Designing a nanobody against Gar1

The target is the H/ACA RNA-protein complex protein Gar1 from Thermoprotei: MRRLGKVIRAKGRKIIVKATFAPRINQIVYGYDLNPIGRIADVFGPVNSPYVSVLLNVNVNGTKYLGRYLFIKPGFRHRR

The starting nanobody, numbered sequentially rather than by an antibody scheme: QVQLVESGGGLVQPGGRLRLSCAASGFTFSIRPIQWYRQSPGTERELVAAIMIADGFTDYGDSVKGRFTISRDNAKTTVYLEMNSLKPEDTATYYCSASASYKDYWGRGTQVTVSS

Modelled complex:
């Protein structure tokens, strides 16, 4: 698992992560418990420290992840 | 077609105040994150503030926290940057930016000069 960044905001079905790199849209996001919790919905801000919006899976409580690190899987490269 | 038009820049003395405006058109205003950046000659562009219009998320660069406030007026499709306690170090061209998955959109910039 690659560490994406720390959760800085949770509201409704969206959480915001302050990341150290720009992930791809729709990558699966994993919690500190290694369960899938949602997918990358948007990436914005500075290239080397972006804000990353995650759309949570149904029934996931986003406030559980406040201040915690989230993760993505390495290994699948973008294909043309 | 996306357009971002900044206004409200000018010359002010240290300790002064300004309000910048970013009028947005050509996209659904409530969906796209909007950001303010600034750049002085010879430096890299620096994030000043960000807002996600739909949920009201805001964040600020460390050098402006507590002095600057980003806000929105959905009826006017406009994002504001309220700048208080201005310092000479705040002198820069200020740019409004809208982020999308494939492309960032930029305004032409507005000059802010803080000098006695």
């Amino acid at each position: 698992m690659r560490r994406l960044g720390k959760v800085i905001r949770a509201k409704g079905r969206k959480i915001i992560v302050k990341a150290t790199f720009a992930p791809r849209i729709n990558q699966i996001v994993y919690g500190y418990d290694l369960n899938p919790i949602g997918r990358i919905a948007d990436v914005f801000g500075p290239v080397n420290s972006p804000y990353v919006s995650v759309l949570l899976n149904v029934n996931v409580n986003g406030t559980k992840y406040l201040g915690r690190y989230l993760f993505i899987k390495p290994g699948f490269r973008h294909r043309r | 077609q996306v357009q971002l038009v900044e206004s409200g820049g000018g010359l002010v003395q240290p300790g002064g105040r300004l309000r910048l405006s970013c009028a947005a058109s050509g996209f659904t205003f409530s969906i796209r994150p909007i950001q303010w950046y600034r750049q002085s000659p010879g430096t890299e562009r620096e994030l000043v503030a960000a807002i996600m219009i739909a949920d009201g998320f805001t964040d600020y660069g460390d050098s402006v926290k507590g002095r600057f406030t980003i806000s929105r007026d959905n009826a006017k499709t406009t994002v504001y940057l309220e700048m208080n306690s201005l310092k000479p170090e705040d002198t820069a061209t200020y740019y409004c930016s809208a982020s999308a998955s494939y492309k960032d959109y930029w305004g032409r910039g507005t000059q802010v000069t803080v000098s006695s």

All structures and binding outcomes here are computed predictions, not measurements.

What does F57D/D59V/S99Y do, when binder Phe57 lies against target Ile8, Arg9, Ile16, Phe44 and Tyr51, Asp59 hydrogen-bonds to target Tyr51, and Ser99 grazes target Phe44? Computed binding goes down relative to the starting design. No reliable pose emerges, perhaps partly because a charge replaces a ring on a largely hydrophobic patch.

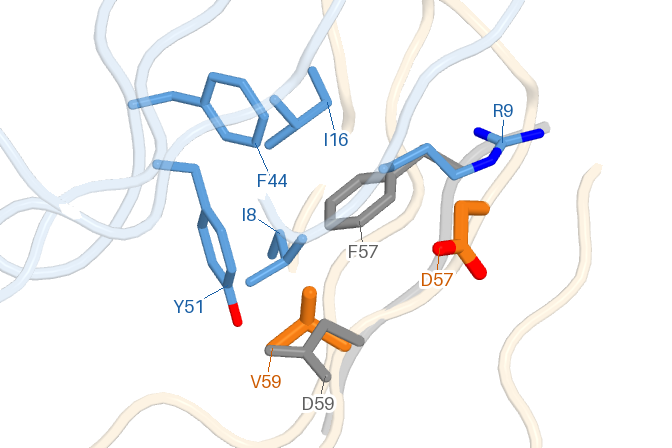
F57D/D59V overlaid near target Ile8, Arg9, Ile16, Phe44 and Tyr51, with old side chains gray, new ones orange and target residues blue. Dashes in these pictures mark polar contacts in a single prediction; a bond that most other predictions lack is treated as absent in the text.

How does D55N/D59E/S99Y fare, changing binder Asp59 and Ser99 again along with Asp55, which salt-bridges target Arg9? It underperforms in silico and cannot be placed with confidence. Losing the charge that pairs with Arg9 may contribute.

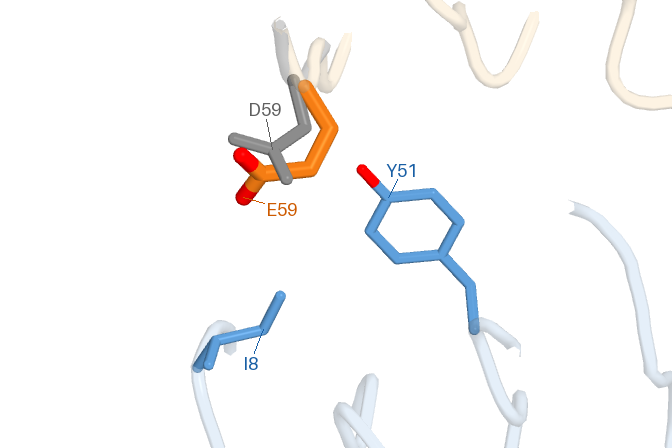
D59E overlaid near target Ile8 and Tyr51.

What about R32L/P33S/S99G, where binder Arg32 has no steady contact, Pro33 rests on target Phe44 and Ser99 brushes it? The variant is inferior by the score. Its pose is uncertain, so contacts offer no explanation.

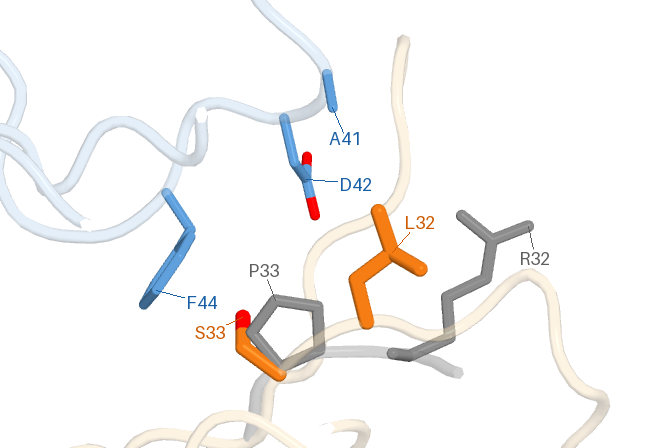
R32L/P33S overlaid near target Ala41, Asp42 and Phe44.

What follows from A50I/D55G/G56E, given that binder Ala50 touches target Tyr51, while Asp55 pairs with target Arg9 and Gly56 skims it? The modelled interface deteriorates, leaving no dependable pose. Crowding at Tyr51 or loss of the salt bridge could be responsible.

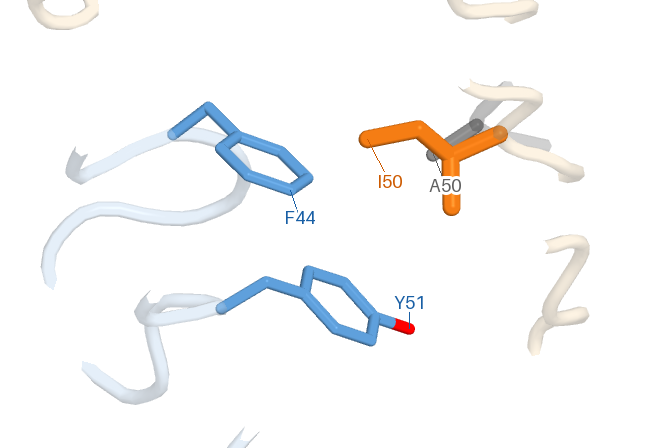
A50I beside target Phe44 and Tyr51.

What does M52F do alone in CDR2, where binder Met52 leans on target Phe44? It underperforms the starting design in silico. No convincing pose appears, and the stiffer ring may not fit this version of the interface.

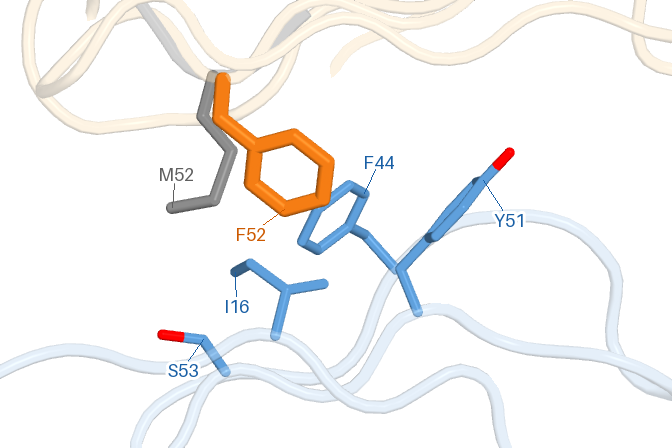
M52F overlaid near target Ile16, Phe44, Tyr51 and Ser53.

How does P33S/A100L/D104N compare, replacing binder Pro33 on target Phe44 and two CDR3 residues without steady contacts? Computed binding rises sharply, and this becomes the running best. The pose shifts: binder Ser33 and Arg32 both meet target Phe44, Leu100 grazes target Val43 and Phe44, and Asn104 grazes target Gly45 and Val47. Removing proline may let the loops settle differently, but P33S also appeared in a losing round, and no substitution can take sole credit.

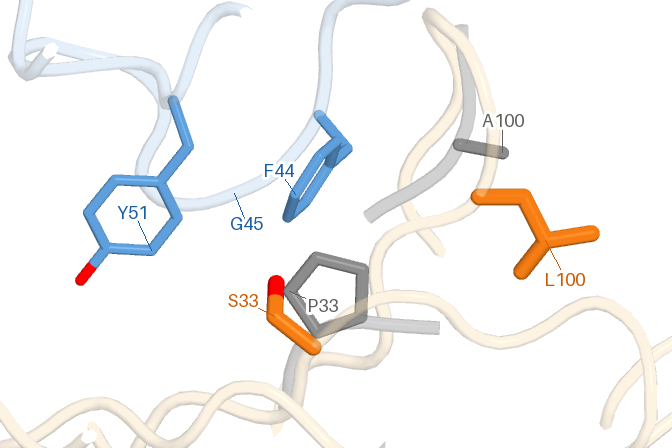
P33S/A100L near target Phe44, Gly45 and Tyr51, with the old binder overlaid.

What comes of D59N/S101G/N104V, now that binder Asp59 salt-bridges target Lys18, Ser101 hydrogen-bonds to target Asp42, and Asn104 skims target Gly45 and Val47? It is far inferior by the score. The nanobody sits differently, with Asn59 contacting target Phe71 and the Tyr32 backbone, and Gly101 brushing target Pro36. The lost polar contacts may have helped set its orientation.

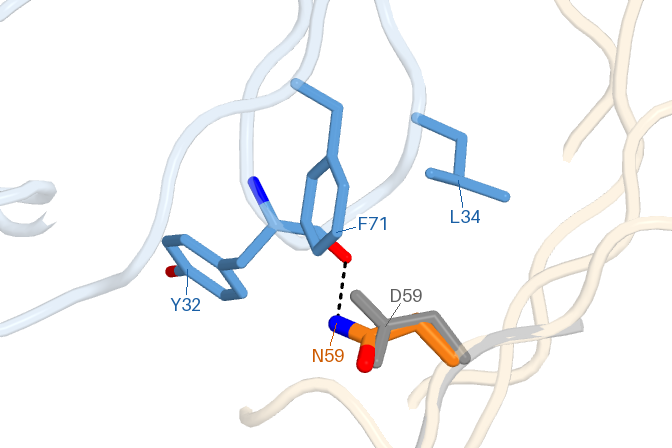
D59N near target Tyr32, Leu34 and Phe71, with the old binder overlaid.

And Q35V/F57Q/S99L, where binder Gln35 touches target Gly45 and Pro46, Phe57 covers target Ile8 and Arg9, and Ser99 meets target Phe44 and bonds to the Gly45 backbone? The modelled interface deteriorates badly, with no trustworthy pose. Leucine may be too bulky so near the target's backbone, and the Phe57 ring is also gone.

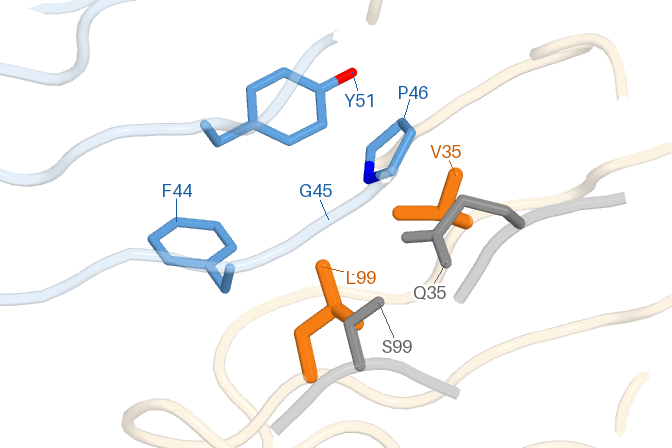
Q35V/S99L beside target Phe44, Gly45, Pro46 and Tyr51.

What happens with S33R/M52L/S101V, when binder Ser33 touches target Phe44, Met52 spans target Ile16, Phe44 and Tyr51, and Ser101 bonds to target Asp42? Computed binding drops steeply. The pose is unresolved, but arginine may crowd Phe44, and valine has no hydroxyl to offer Asp42.

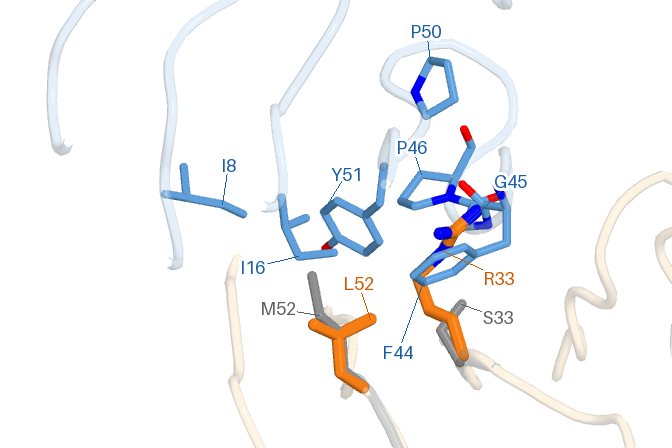
S33R/M52L overlaid near target Ile16, Phe44 and Tyr51.

How does R32L/S33K/L100M do, given that all three binder residues touch target Phe44, Leu100 only lightly, and Arg32 salt-bridges target Asp42? It underperforms heavily in silico and finds no clear placement. Plausible causes are the missing salt bridge and a long, charged side chain at position 33.

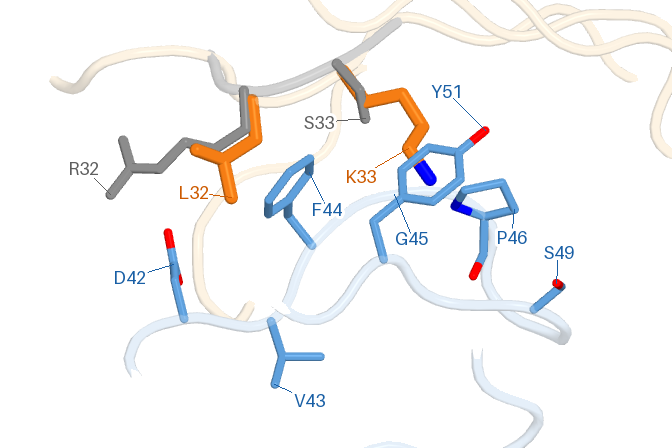
R32L/S33K overlaid near target Asp42, Val43 and Phe44.

What of F57W/S101Y/Y102S, where binder Phe57 covers target Ile8 and Arg9, Ser101 bonds to target Asp42, and Tyr102 bonds to the target backbone at Pro23, Ile25 and Val43? By the score it is far inferior. No reliable pose results, possibly because serine cannot match tyrosine's reach while the other two sites gain bulk.

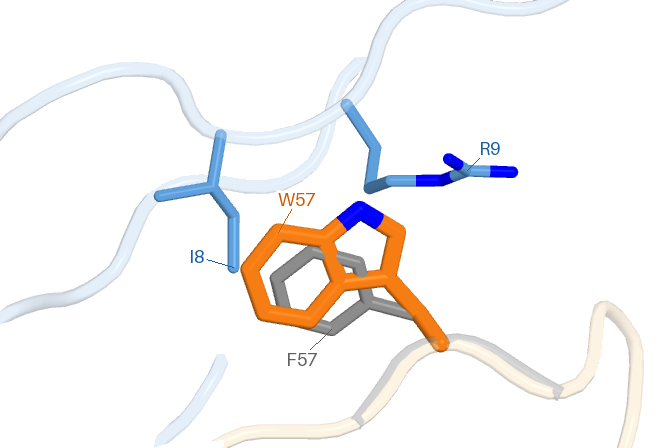
F57W overlaid near target Ile8 and Arg9.

What does F57R alone do at the binder's contact with target Ile8 and Arg9? Computed binding falls a long way. Arg57 finds no steady partner, and binder Ala50 loses contact with target Tyr51. The ring probably suits the nonpolar parts of Ile8 and Arg9, whereas arginine brings like charges together.

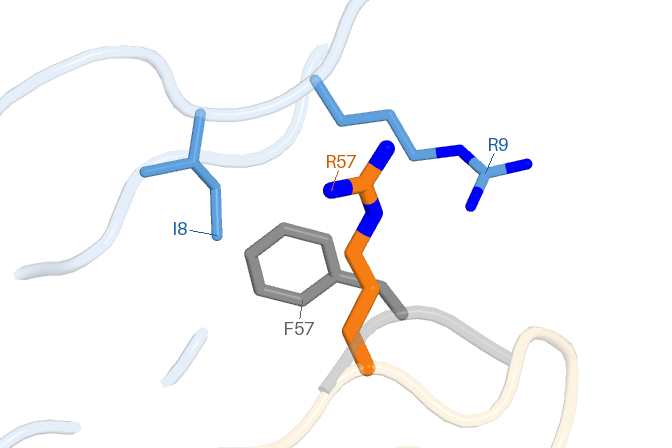
F57R beside target Ile8 and Arg9.

Where does F29S/I34M/M52F lead, when binder Phe29 and Ile34 lack steady target contacts and Met52 lies against target Ile16, Phe44 and Tyr51? The modelled interface improves, giving a new running best. Phe52 keeps those partners, binder Asp59 gains a hydrogen bond to target Tyr51, and framework Tyr37 meets target Pro46. Ser29 and Met34 make no steady contact. Since M52F alone lost earlier, the ring may suit this hydrophobic patch only in the shifted pose, or its companions may help indirectly.

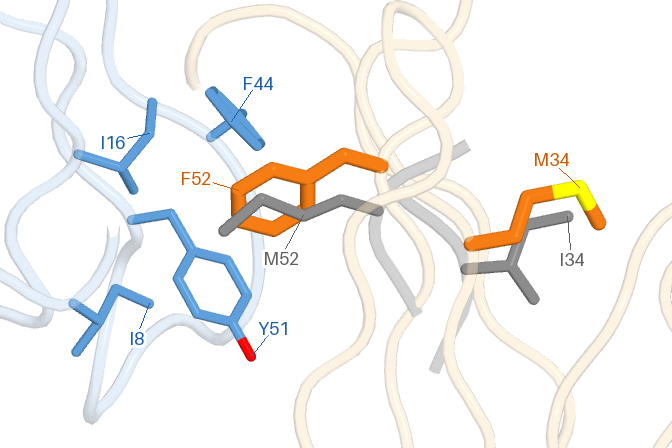
I34M/M52F with target Ile8, Ile16, Phe44 and Tyr51.

What about S99G alone, where binder Ser99 rests on target Phe44 and Gly45 and bonds to the latter's backbone? It outperforms the running best in silico and is carried forward. Gly99 only brushes those residues, but binder Tyr37 gains a hydrogen bond to target Ser49, and Asn104 trades a bond to target Gly45 for packing against Gly45 and Pro46. Glycine may let CDR3 settle better here, though it did not rescue the earlier R32L/P33S/S99G.

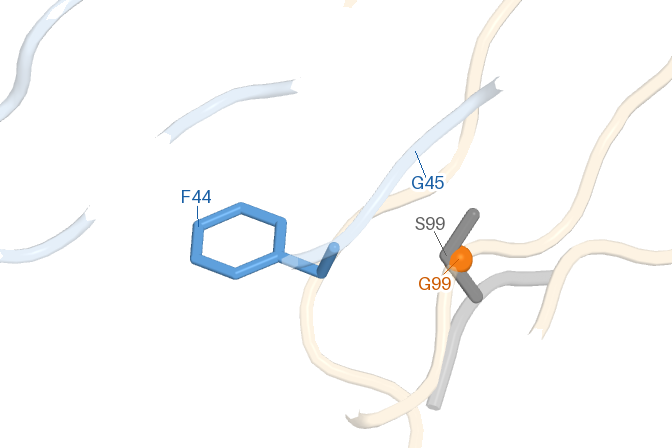
S99G beside target Phe44 and Gly45.

How does D55G/D59Y/S97R turn out, with binder Asp55 paired to target Arg9, Asp59 bonded to target Tyr51, and Ser97 grazing target Pro46? Computed binding goes down sharply, and the pose becomes uncertain. Removing two acids and adding arginine probably suits this basic target poorly.

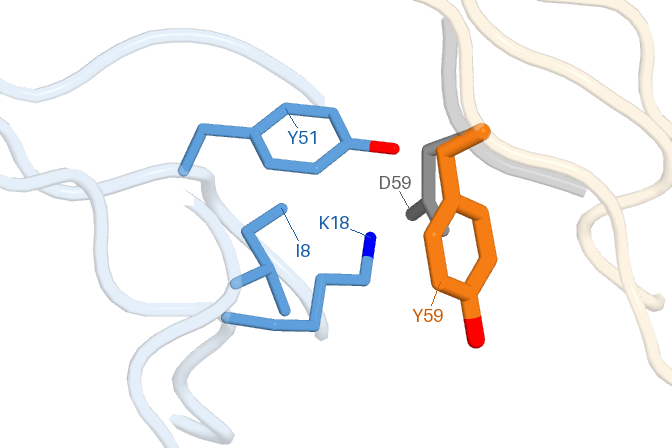
D59Y overlaid near target Ile8, Lys18 and Tyr51.

What results from R32L/Q35T/Y102L, when binder Arg32 pairs with target Asp42, Gln35 skims target Gly45 and Pro46, and Tyr102 bonds to the target backbone at Pro23, Ile25 and Val43? The variant is far inferior by the score. Leu32 touches target Phe44, Thr35 has no steady contact, and Leu102 lies against target Ile25 and Val43, keeping the backbone bond to Val43. Such packing seems unable to replace the salt bridge and the tyrosine's other hydrogen bonds.

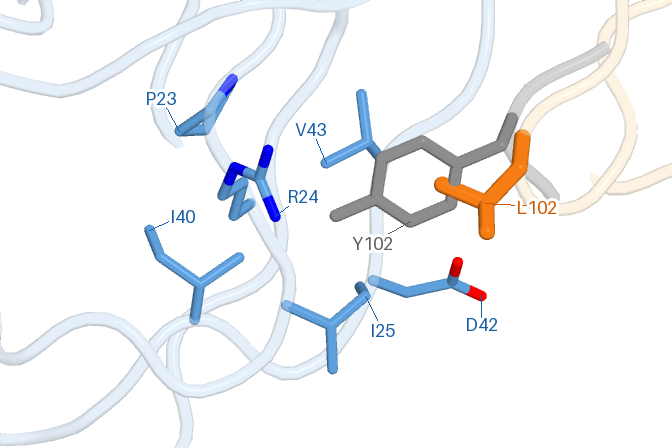
Y102L near target Pro23, Ile25 and Val43.

And F52W/S101H/Y102A, altering binder Phe52 on target Ile16, Phe44 and Tyr51, Ser101 on target Asp42, and the same Tyr102? The modelled interface deteriorates greatly. Trp52 loses Phe44, and His101 merely brushes Asp42. Ala102 touches target Ile25 and bonds to Asp42 through its own backbone, but the tyrosine's hydrogen bonds are gone. Any of these losses could matter.

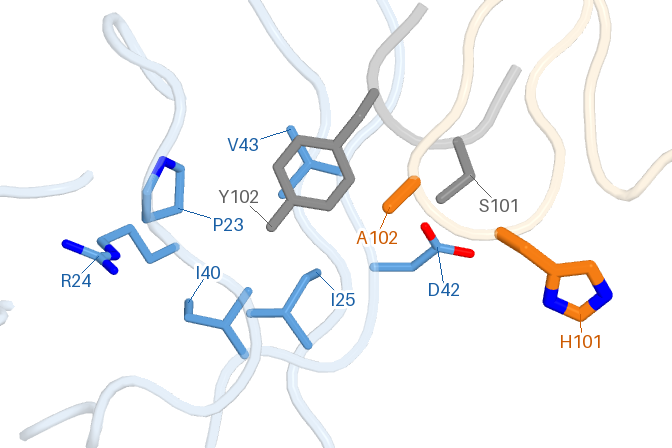
S101H/Y102A near target Pro23, Ile25, Asp42 and Val43.

What does Q35L/F52V/N104Y bring, where binder Phe52 fills that same patch, Asn104 rests on target Gly45 and Pro46, and Gln35 skims them? It underperforms by a wide margin in silico. In a shifted pose, Val52 retains only target Phe44, Leu35 grazes Gly45, and Tyr104 bonds to the Gly45 backbone. Binder Ser101 loses its bond to target Asp42. Valine may be too short to span the patch.

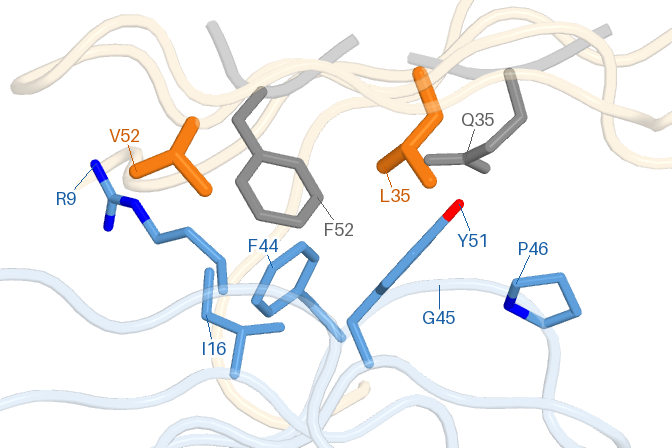
Q35L/F52V near target Ile16, Phe44, Gly45 and Tyr51.

The best design overall carries F29S/P33S/I34M/M52F/S99G/A100L/D104N, has a confidently predicted interface, and is far superior to the start by the score: QVQLVESGGGLVQPGGRLRLSCAASGFTSSIRSMQWYRQSPGTERELVAAIFIADGFTDYGDSVKGRFTISRDNAKTTVYLEMNSLKPEDTATYYCSAGLSYKNYWGRGTQVTVSS

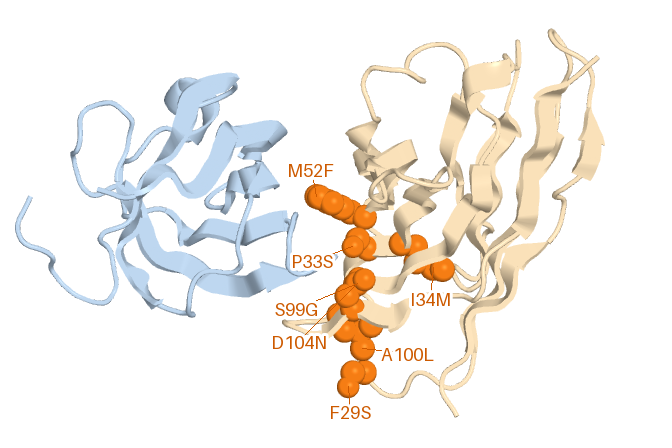
The whole final complex, with the target pale blue, the binder pale orange and substituted side chains as orange spheres.

What does Gar1 want from a binder? The predictions favor aromatic cover for its hydrophobic strand surface: binder Phe52 on target Ile16, Phe44 and Tyr51, given the accompanying substitutions, and Phe57 on target Ile8 and Arg9. Around these they favor matched polar partners, with binder Arg32 and Ser101 at target Asp42, Asp55 at target Arg9, Asp59 at target Tyr51, and Tyr102 reaching the target backbone at Pro23 and Ile25. Binder Tyr37, Asn104 and Trp106 surround target Pro46, while positions 33 and 99 do best small, as serine and glycine.

The predictions disfavor arginine at binder position 57. Less certainly, because the substitutions came in groups, they also disfavor bulk at 33, 99 or 101, removing the charges at 32, 55 or 59, and replacing Tyr102.